Substitutions in a nanobody designed against AlpA

The target is the prophage CP4-57 regulatory protein AlpA, from Alphaproteobacteria.

Target sequence: MKIEDGRKTLATREDLKRMGINVSRTTLLRWELNGRFPRRIRMGGTSVAWFMSEIQDWLADRADERTRTHYAEY

Starting nanobody, numbered sequentially: EVQLLESGGGEVQPGGSLRLSCAASGFPLSKYQMSWYRQAPGKQREWVSVILTDGRTFYAESVKGRFTISRDNAKNTLYLQMSSLRAEDTAVYYCAKFDVESDGSVTVYWGQGTLVTVKP

Co-folded model of the target and the binder:
């Protein structure tokens, strides 16, 4: 499967902020490196982006994980 | 209390159109990103579209050009206009509100879903 054939929708850092993911750049990078957030894509130069589908999946998965973890932390 | 109520699903022929609605209560819809997801029988839930607080919209590649997400802030209602429908679009459609906390934790509110069936 080729990425270009699938035409991925990209989210910018500003898009993440509009989605409520409003943590520091350092925190976001730390999450990515620890496997706790989708890895960014270099767009060339200083521009970075993320696959929107990965961000939306991350949101849904985090919500499911929190629900299970919430019961366990009783 | 946050509530999301989807409606507008039904049976439609290939190539047809439907408009789904998601009536929101307990919060101002315009202050949160709002998303549509769908789940076909036996498959994992799949993201479809999102509208951000500033009004920008994004779509999964499989629906881009055929679906349009929008909202009416006065009616506190989210919409998904679907056109050029295909058999693969058959699914239960859900709207979702995500609350993302500053520590990265996420709370999700789902509607009960509305079934869209595209006849073969």
């Amino acid at each position: 499967m080729k990425i270009e054939d699938g035409r991925k929708t990209l989210a910018t850092r500003e898009d993440l902020k509009r989605m409520g993911i409003n943590v520091s750049r350092t925190t976001l990078l730390r999450w990515e490196l620890n496997g706790r957030f989708p890895r960014r894509i270099r767009m060339g130069g200083t521009s970075v982006a993320w696959f929107m589908s990965e961000i939306q999946d991350w949101l849904a998965d985090r919500a499911d994980e929190r629900t299970r973890t919430h019961y366990a932390e009783y | 209390e946050v509530q999301l109520l989807e409606s507008g699903g039904g049976e439609v022929q290939p190539g047809g159109s439907l408009r789904l609605s998601c009536a929101a209560s307990g919060f101002p819809l315009s202050k949160y990103q709002m998303s549509w997801y769908r789940q076909a029988p036996g498959k994992q839930r799949e993201w479809v579209s999102v509208i951000l607080t500033d009004g920008r919209t994004f779509y999964a590649e499989s629906v881009k050009g055929r679906f349009t997400i929008s909202r009416d802030n006065a009616k506190n209602t989210l919409y998904l206009q679907m056109s050029s429908l295909r058999a693969e679009d058959t699914a239960v459609y859900y709207c979702a509100k995500f609350d993302v906390e500053s520590d990265g934790s996420v709370t999700v509110y789902w509607g009960q879903g509305t079934l869209v069936t595209v006849k073969p």

All structures and changes in binding described here are computed predictions, and none has been checked by measurement.

The first variant makes the substitutions Q33E and V106I in the nanobody, and computed binding goes down. In the starting design, Q33 in CDR1 lies against target M19 and hydrogen bonds to target Q56, while V106 in CDR3 rests on the target helix at W58, L59, R62 and A63. The variant cannot be placed reliably, though a charge beside methionine may be costly. The starting design remains the parent, the design on which new variants are built.

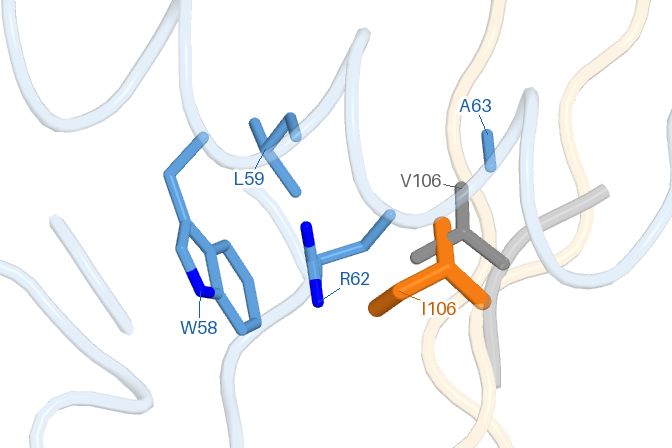
V106I beside target W58, L59, R62 and A63, with the old side chain gray, the new one orange and target residues blue. Here and below, any dashes link polar atoms that lie close in one sampled model; some don't hold up in repeat predictions, and the text doesn't count them.

Q33W, F58Y and V100L together come out behind in the prediction. In the parent, F58 in CDR2 touches target T9 and M52, and V100 in CDR3 meets target G20 and I21. All three replacements are larger, so crowding is possible, but there is no dependable structure to show it.

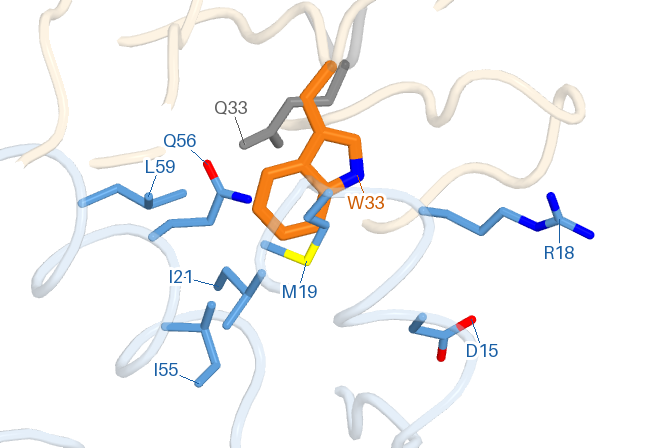
Q33W laid onto the parent's pose, near target M19, Q56 and L59.

A variant with F98L, V100Y and T107Y, all in CDR3, is predicted to bind worse. It removes the ring that covers target L59 and A60, and adds rings beside target G20 and at a position that only grazes target R66. Where the new side chains settle is uncertain.

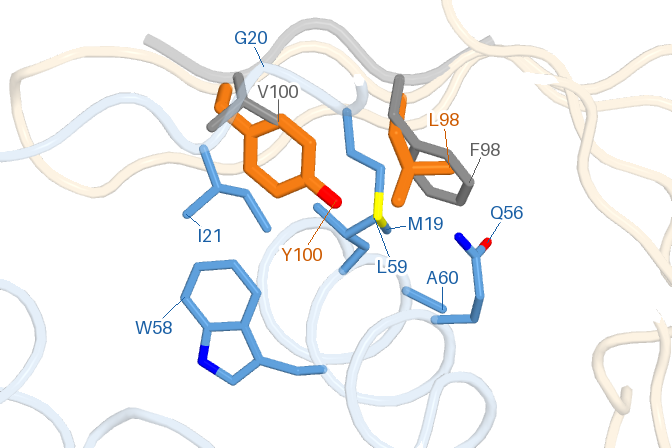
V100Y and F98L laid onto the parent's pose, near target G20, I21, L59 and A60.

With Q33M and D103Y, computed binding goes up. M33 gives up the hydrogen bond to target Q56 but keeps target M19 and reaches L59, which suggests that a flexible nonpolar chain suits this hydrophobic patch. Binder position 103 only brushes target W31 before and after. Both substitutions carry forward, and their shares of the gain are unknown.

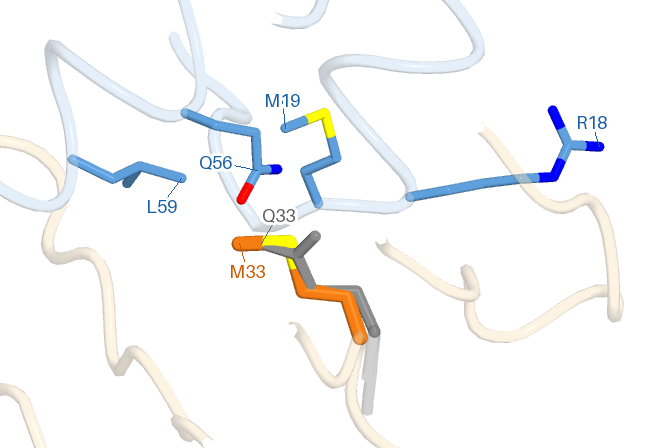
Q33M among target R18, M19, Q56 and L59.

The combination of R56G, S105D and V106I is computed to be favorable, and becomes the parent. Binder R56 in CDR2 had only glancing contacts, and glycine makes no lasting ones. D105 turns a faint contact with target R66 into a salt bridge, while I106 adds target A63 to its packing on W58, L59 and R62. These gains may outweigh binder D54 now lying near the like-charged target D15. V106I was also in the first variant, so its company seems to matter.

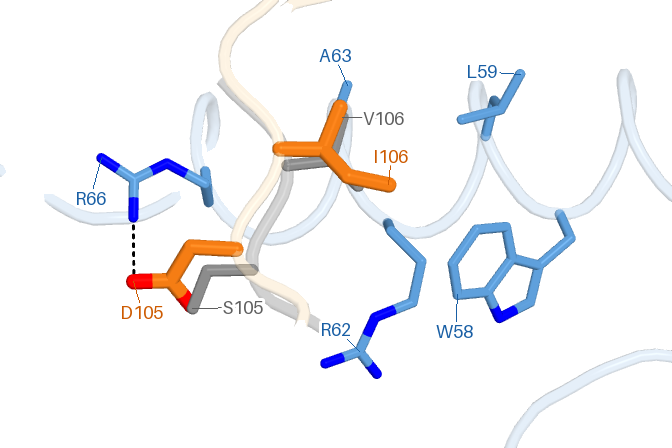
V106I and S105D beside target W58, L59, R62, A63 and R66.

Next come D54E and V100L, and computed binding goes down. In CDR2, E54 keeps both the salt bridge to target R18 and the closeness to target D15. L100 retains target G20 and I21 and adds L59. The contacts do not explain the loss.

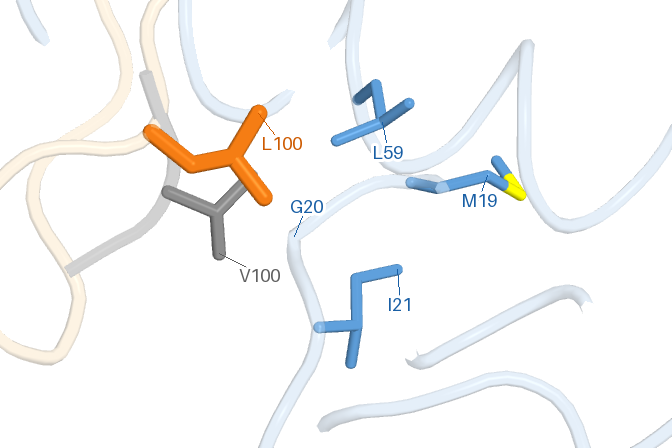
V100L near target M19, G20, I21 and L59.

G55L, F58H and V100L come out far behind in the prediction. Binder G55 has no stable contact, but its flexibility may help CDR2 turn. The F58 ring lies against target K8, T9 and M52, where a smaller, more polar histidine might fit less well. Both ideas are inferences, since the modelled complex is unreliable.

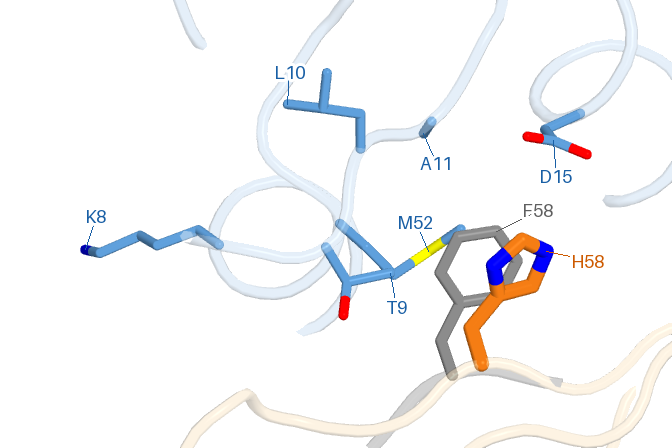
F58H near target K8, T9, D15 and M52.

Pairing M33Q with I106M is computed to be unfavorable. The restored Q33 keeps target M19 but loses L59. Where the branched I106 touched target W58, L59, R62 and A63, methionine holds only L59. The nanobody also shifts, and CDR2 loses packing on target D15 and R18. New contacts elsewhere apparently do not make up for this.

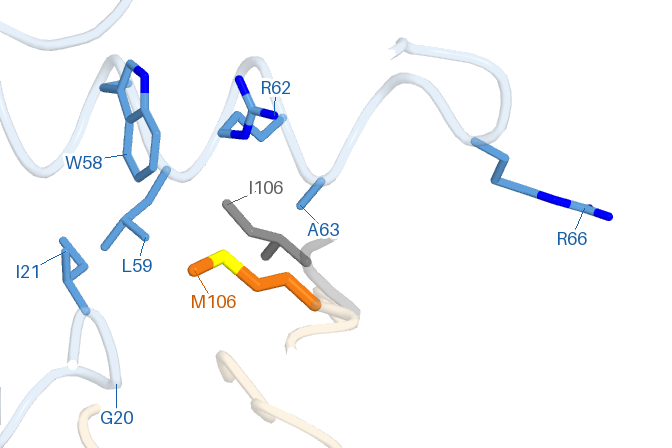
I106M beside target W58, L59, R62 and A63.

G104Y alone, in CDR3, is predicted to bind better and is kept. The glycine skimmed target W31 and R62, and the tyrosine merely skims R66, so local contacts offer little explanation. Elsewhere, binder R45 gains a salt bridge to target D61, and binder Y37 and F58 gain packing on target Q56 and L10 respectively, while binder M33 and L52 lose some. The benefit may come from a resettled interface.

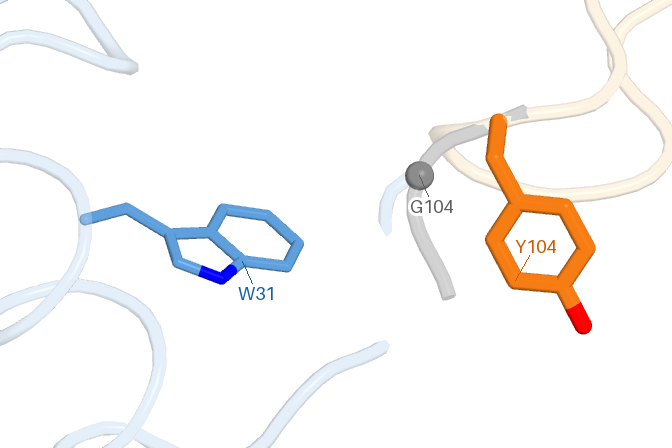
G104Y with target W31.

Computed binding goes down sharply with M33D, S35Y and V108Q. The parent's M33 and V108 rest on the nonpolar target residues M19 and A63, and its small S35 hydrogen bonds to target Q56. No trustworthy structure emerges, but polar groups at nonpolar contacts and a ring in place of serine could each hurt.

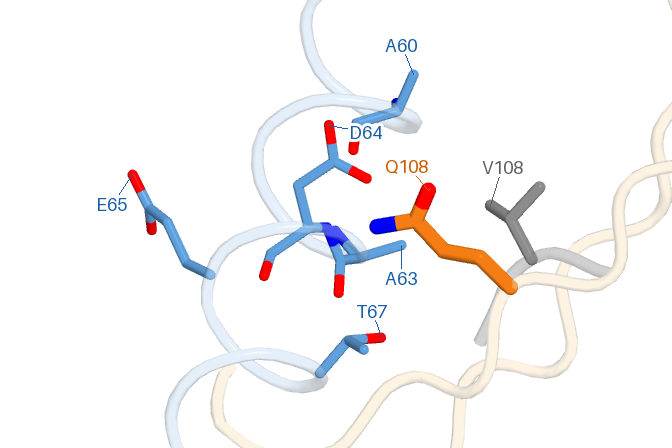
V108Q laid onto the parent's pose, near target A60, A63 and D64.

The variant carrying S35L, F98Q and S102K is predicted to bind much worse. L35 still touches target Q56, but its side chain cannot hydrogen bond. Q98 presents an amide to target L59 in place of a hydrophobic ring, and binder position 102 stays peripheral. In the framework, Y37 loses packing and R45 loses its salt bridge to target D61. Mismatched polarity at 35 and 98 is a plausible cause.

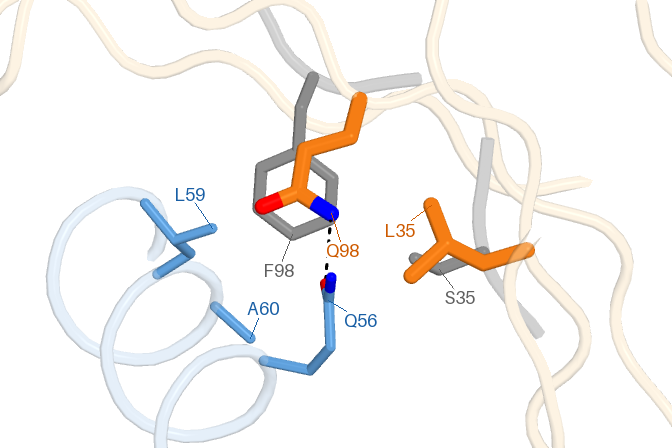
F98Q and S35L beside target Q56, L59 and A60.

S35Y with F58G is computed to be strongly unfavorable. Glycine removes a ring that now spans target K8, L10, D15 and M52, and tyrosine again replaces the serine bonded to target Q56. Either could be responsible, and the binding geometry is unresolved.

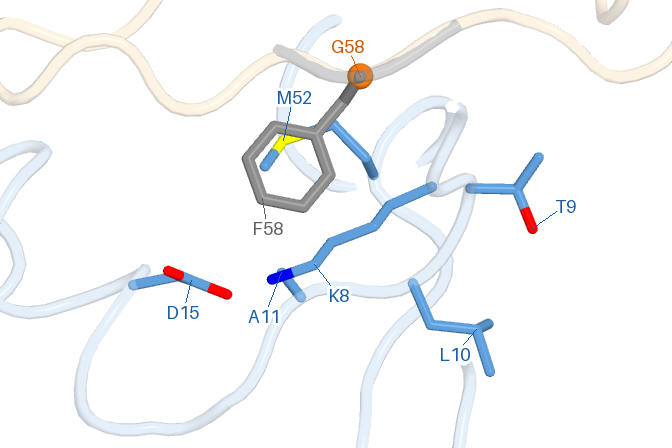
F58G laid onto the parent's pose, near target K8, L10, D15 and M52.

F58L, Y59P and T107V leave the design far behind in the prediction. The parent's Y59 lies along target R7 and makes a backbone hydrogen bond with target K8. Proline restricts the backbone and lacks an amide hydrogen, so it may disrupt this pairing, while leucine shrinks the neighboring side chain. Binder T107 hardly reaches target A63. The variant's own contacts cannot be read with confidence.

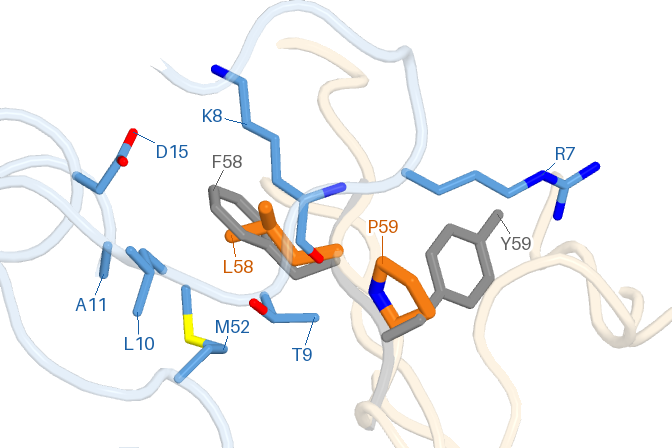
F58L and Y59P laid onto the parent's pose, near target R7, K8, L10 and M52.

With V50W and I106E, computed binding goes down steeply. V50 in CDR2 nestles against target M52 and Q56, where tryptophan may not fit. I106 lies on target L59 and R62, and although glutamate could pair with the arginine, it would put a charge beside the leucine. The model is too uncertain to settle either point.

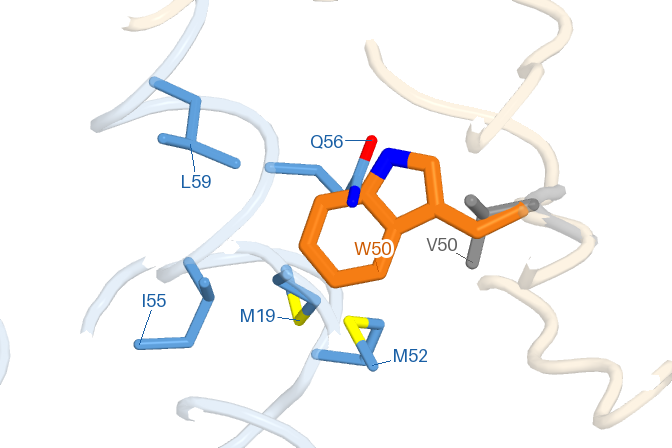
V50W laid onto the parent's pose, near target M19, M52 and Q56.

On its own, I106Y is predicted to bind worse. The tyrosine keeps target R62, adds A63 and R66, and makes a hydrogen bond to R66 through its backbone, but it leaves target L59. Covering that leucine may be worth more than the new contacts.

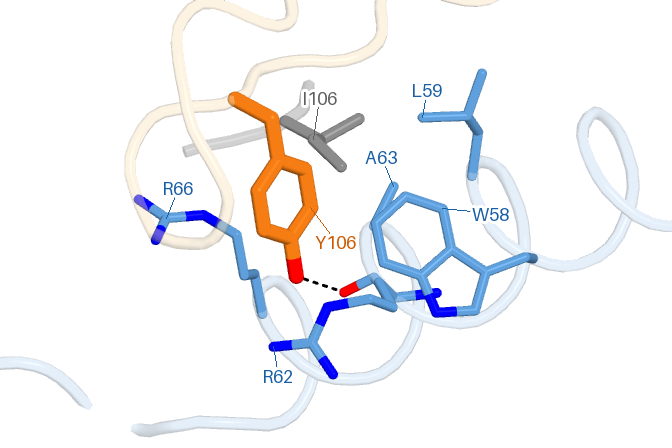
I106Y beside target L59, R62, A63 and R66.

The single substitution L52R in CDR2 comes out far behind in the prediction. The leucine makes a nonpolar contact with target M19. Although the acidic target D15 is nearby, the arginine variant finds no convincing placement, which suggests that the site does not suit a long, charged chain.

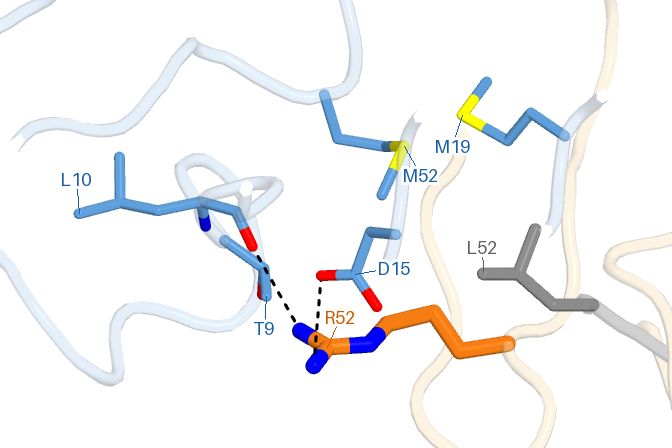
L52R near target D15, M19 and M52.

Together, V50Y, F98V and D105Q are computed to be highly unfavorable. They add bulk against target M52 and Q56, reduce the cover on target L59 and remove the charge that pairs with target R66. Without a reliable structure or single substitutions, these effects cannot be separated.

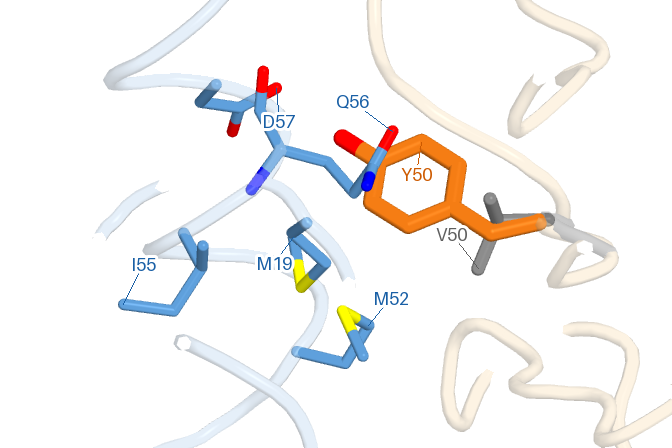
V50Y laid onto the parent's pose, near target M52, I55 and Q56.

V100F plus V108Y is predicted to bind worse. F100 extends beyond target G20 to I21, V23, W31 and W58, while Y108 stays on target A63. However, binder R45 loses its salt bridge to target D61, and binder Y59 its backbone bond to target K8. The larger rings may gain local packing at the expense of the fit elsewhere.

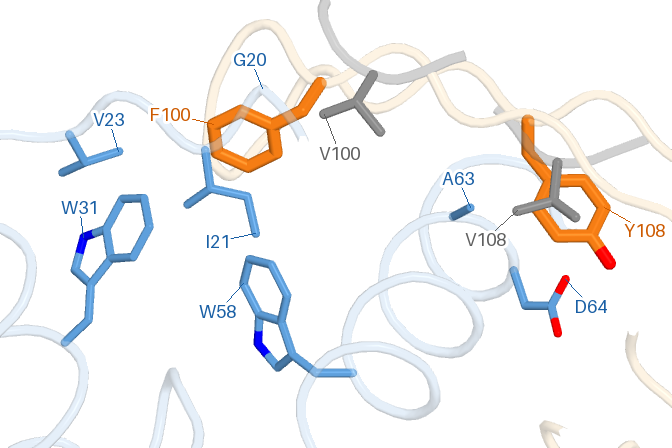
V100F and V108Y near target G20, V23, W31, W58 and A63.

E101P with T107S comes out ahead in the prediction, and both are kept. S107 hydrogen bonds to target R66, whereas threonine only grazed target A63. Binder position 101 has no lasting contact either way, but proline may shape CDR3 usefully: binder V100 now reaches target M19, and binder Y103 forms a backbone hydrogen bond with target G20.

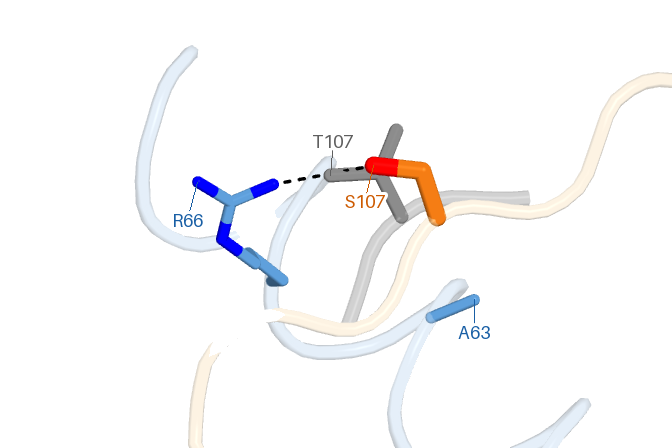
T107S beside target A63 and R66.

That variant is the best overall. It carries Q33M, R56G, E101P, D103Y, G104Y, S105D, V106I and T107S, has a confidently modelled interface, and is predicted to bind far better than the starting design.

Final sequence: EVQLLESGGGEVQPGGSLRLSCAASGFPLSKYMMSWYRQAPGKQREWVSVILTDGGTFYAESVKGRFTISRDNAKNTLYLQMSSLRAEDTAVYYCAKFDVPSYYDISVYWGQGTLVTVKP

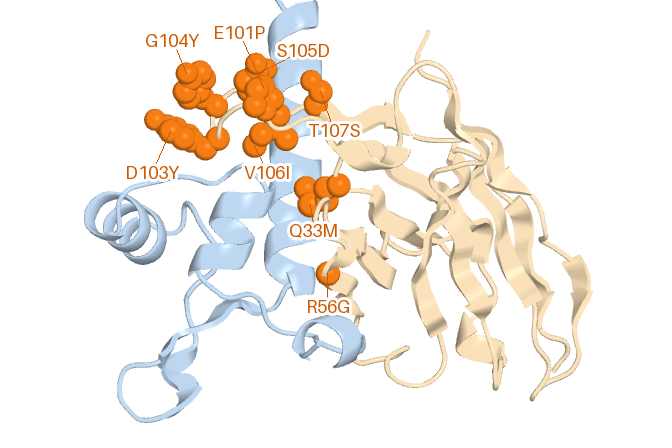
The final complex, with AlpA pale blue, the nanobody pale orange and side chains that differ from the start as orange spheres.

Against AlpA, the predictions favor well-fitted nonpolar side chains over target M19, M52, L59 and A63. The binder supplies M33, L52 and V100 for M19, compact V50 and aromatic W47 and F58 for M52, F98 and branched I106 for L59, and V108 for A63. Binder Y103 extends this surface to target V23 and W31.

They also favor specific polar partners: binder S35, Y37 and W47 hydrogen bonding to target Q56, binder R45 facing target D61 and D64, binder D54 facing target R18, and an acid at 105 with a small hydroxyl at 107 for target R66. Backbone bonds from binder Y59 and Y103 hold the target loops at K8 and G20.

The clearest things to avoid in the binder are arginine at 52 and tyrosine at 106, each computed to be unfavorable alone. Combined substitutions also argue, less directly, against acids at 33, larger residues at 35, 50 and 100, and replacing the phenylalanines at 58 and 98.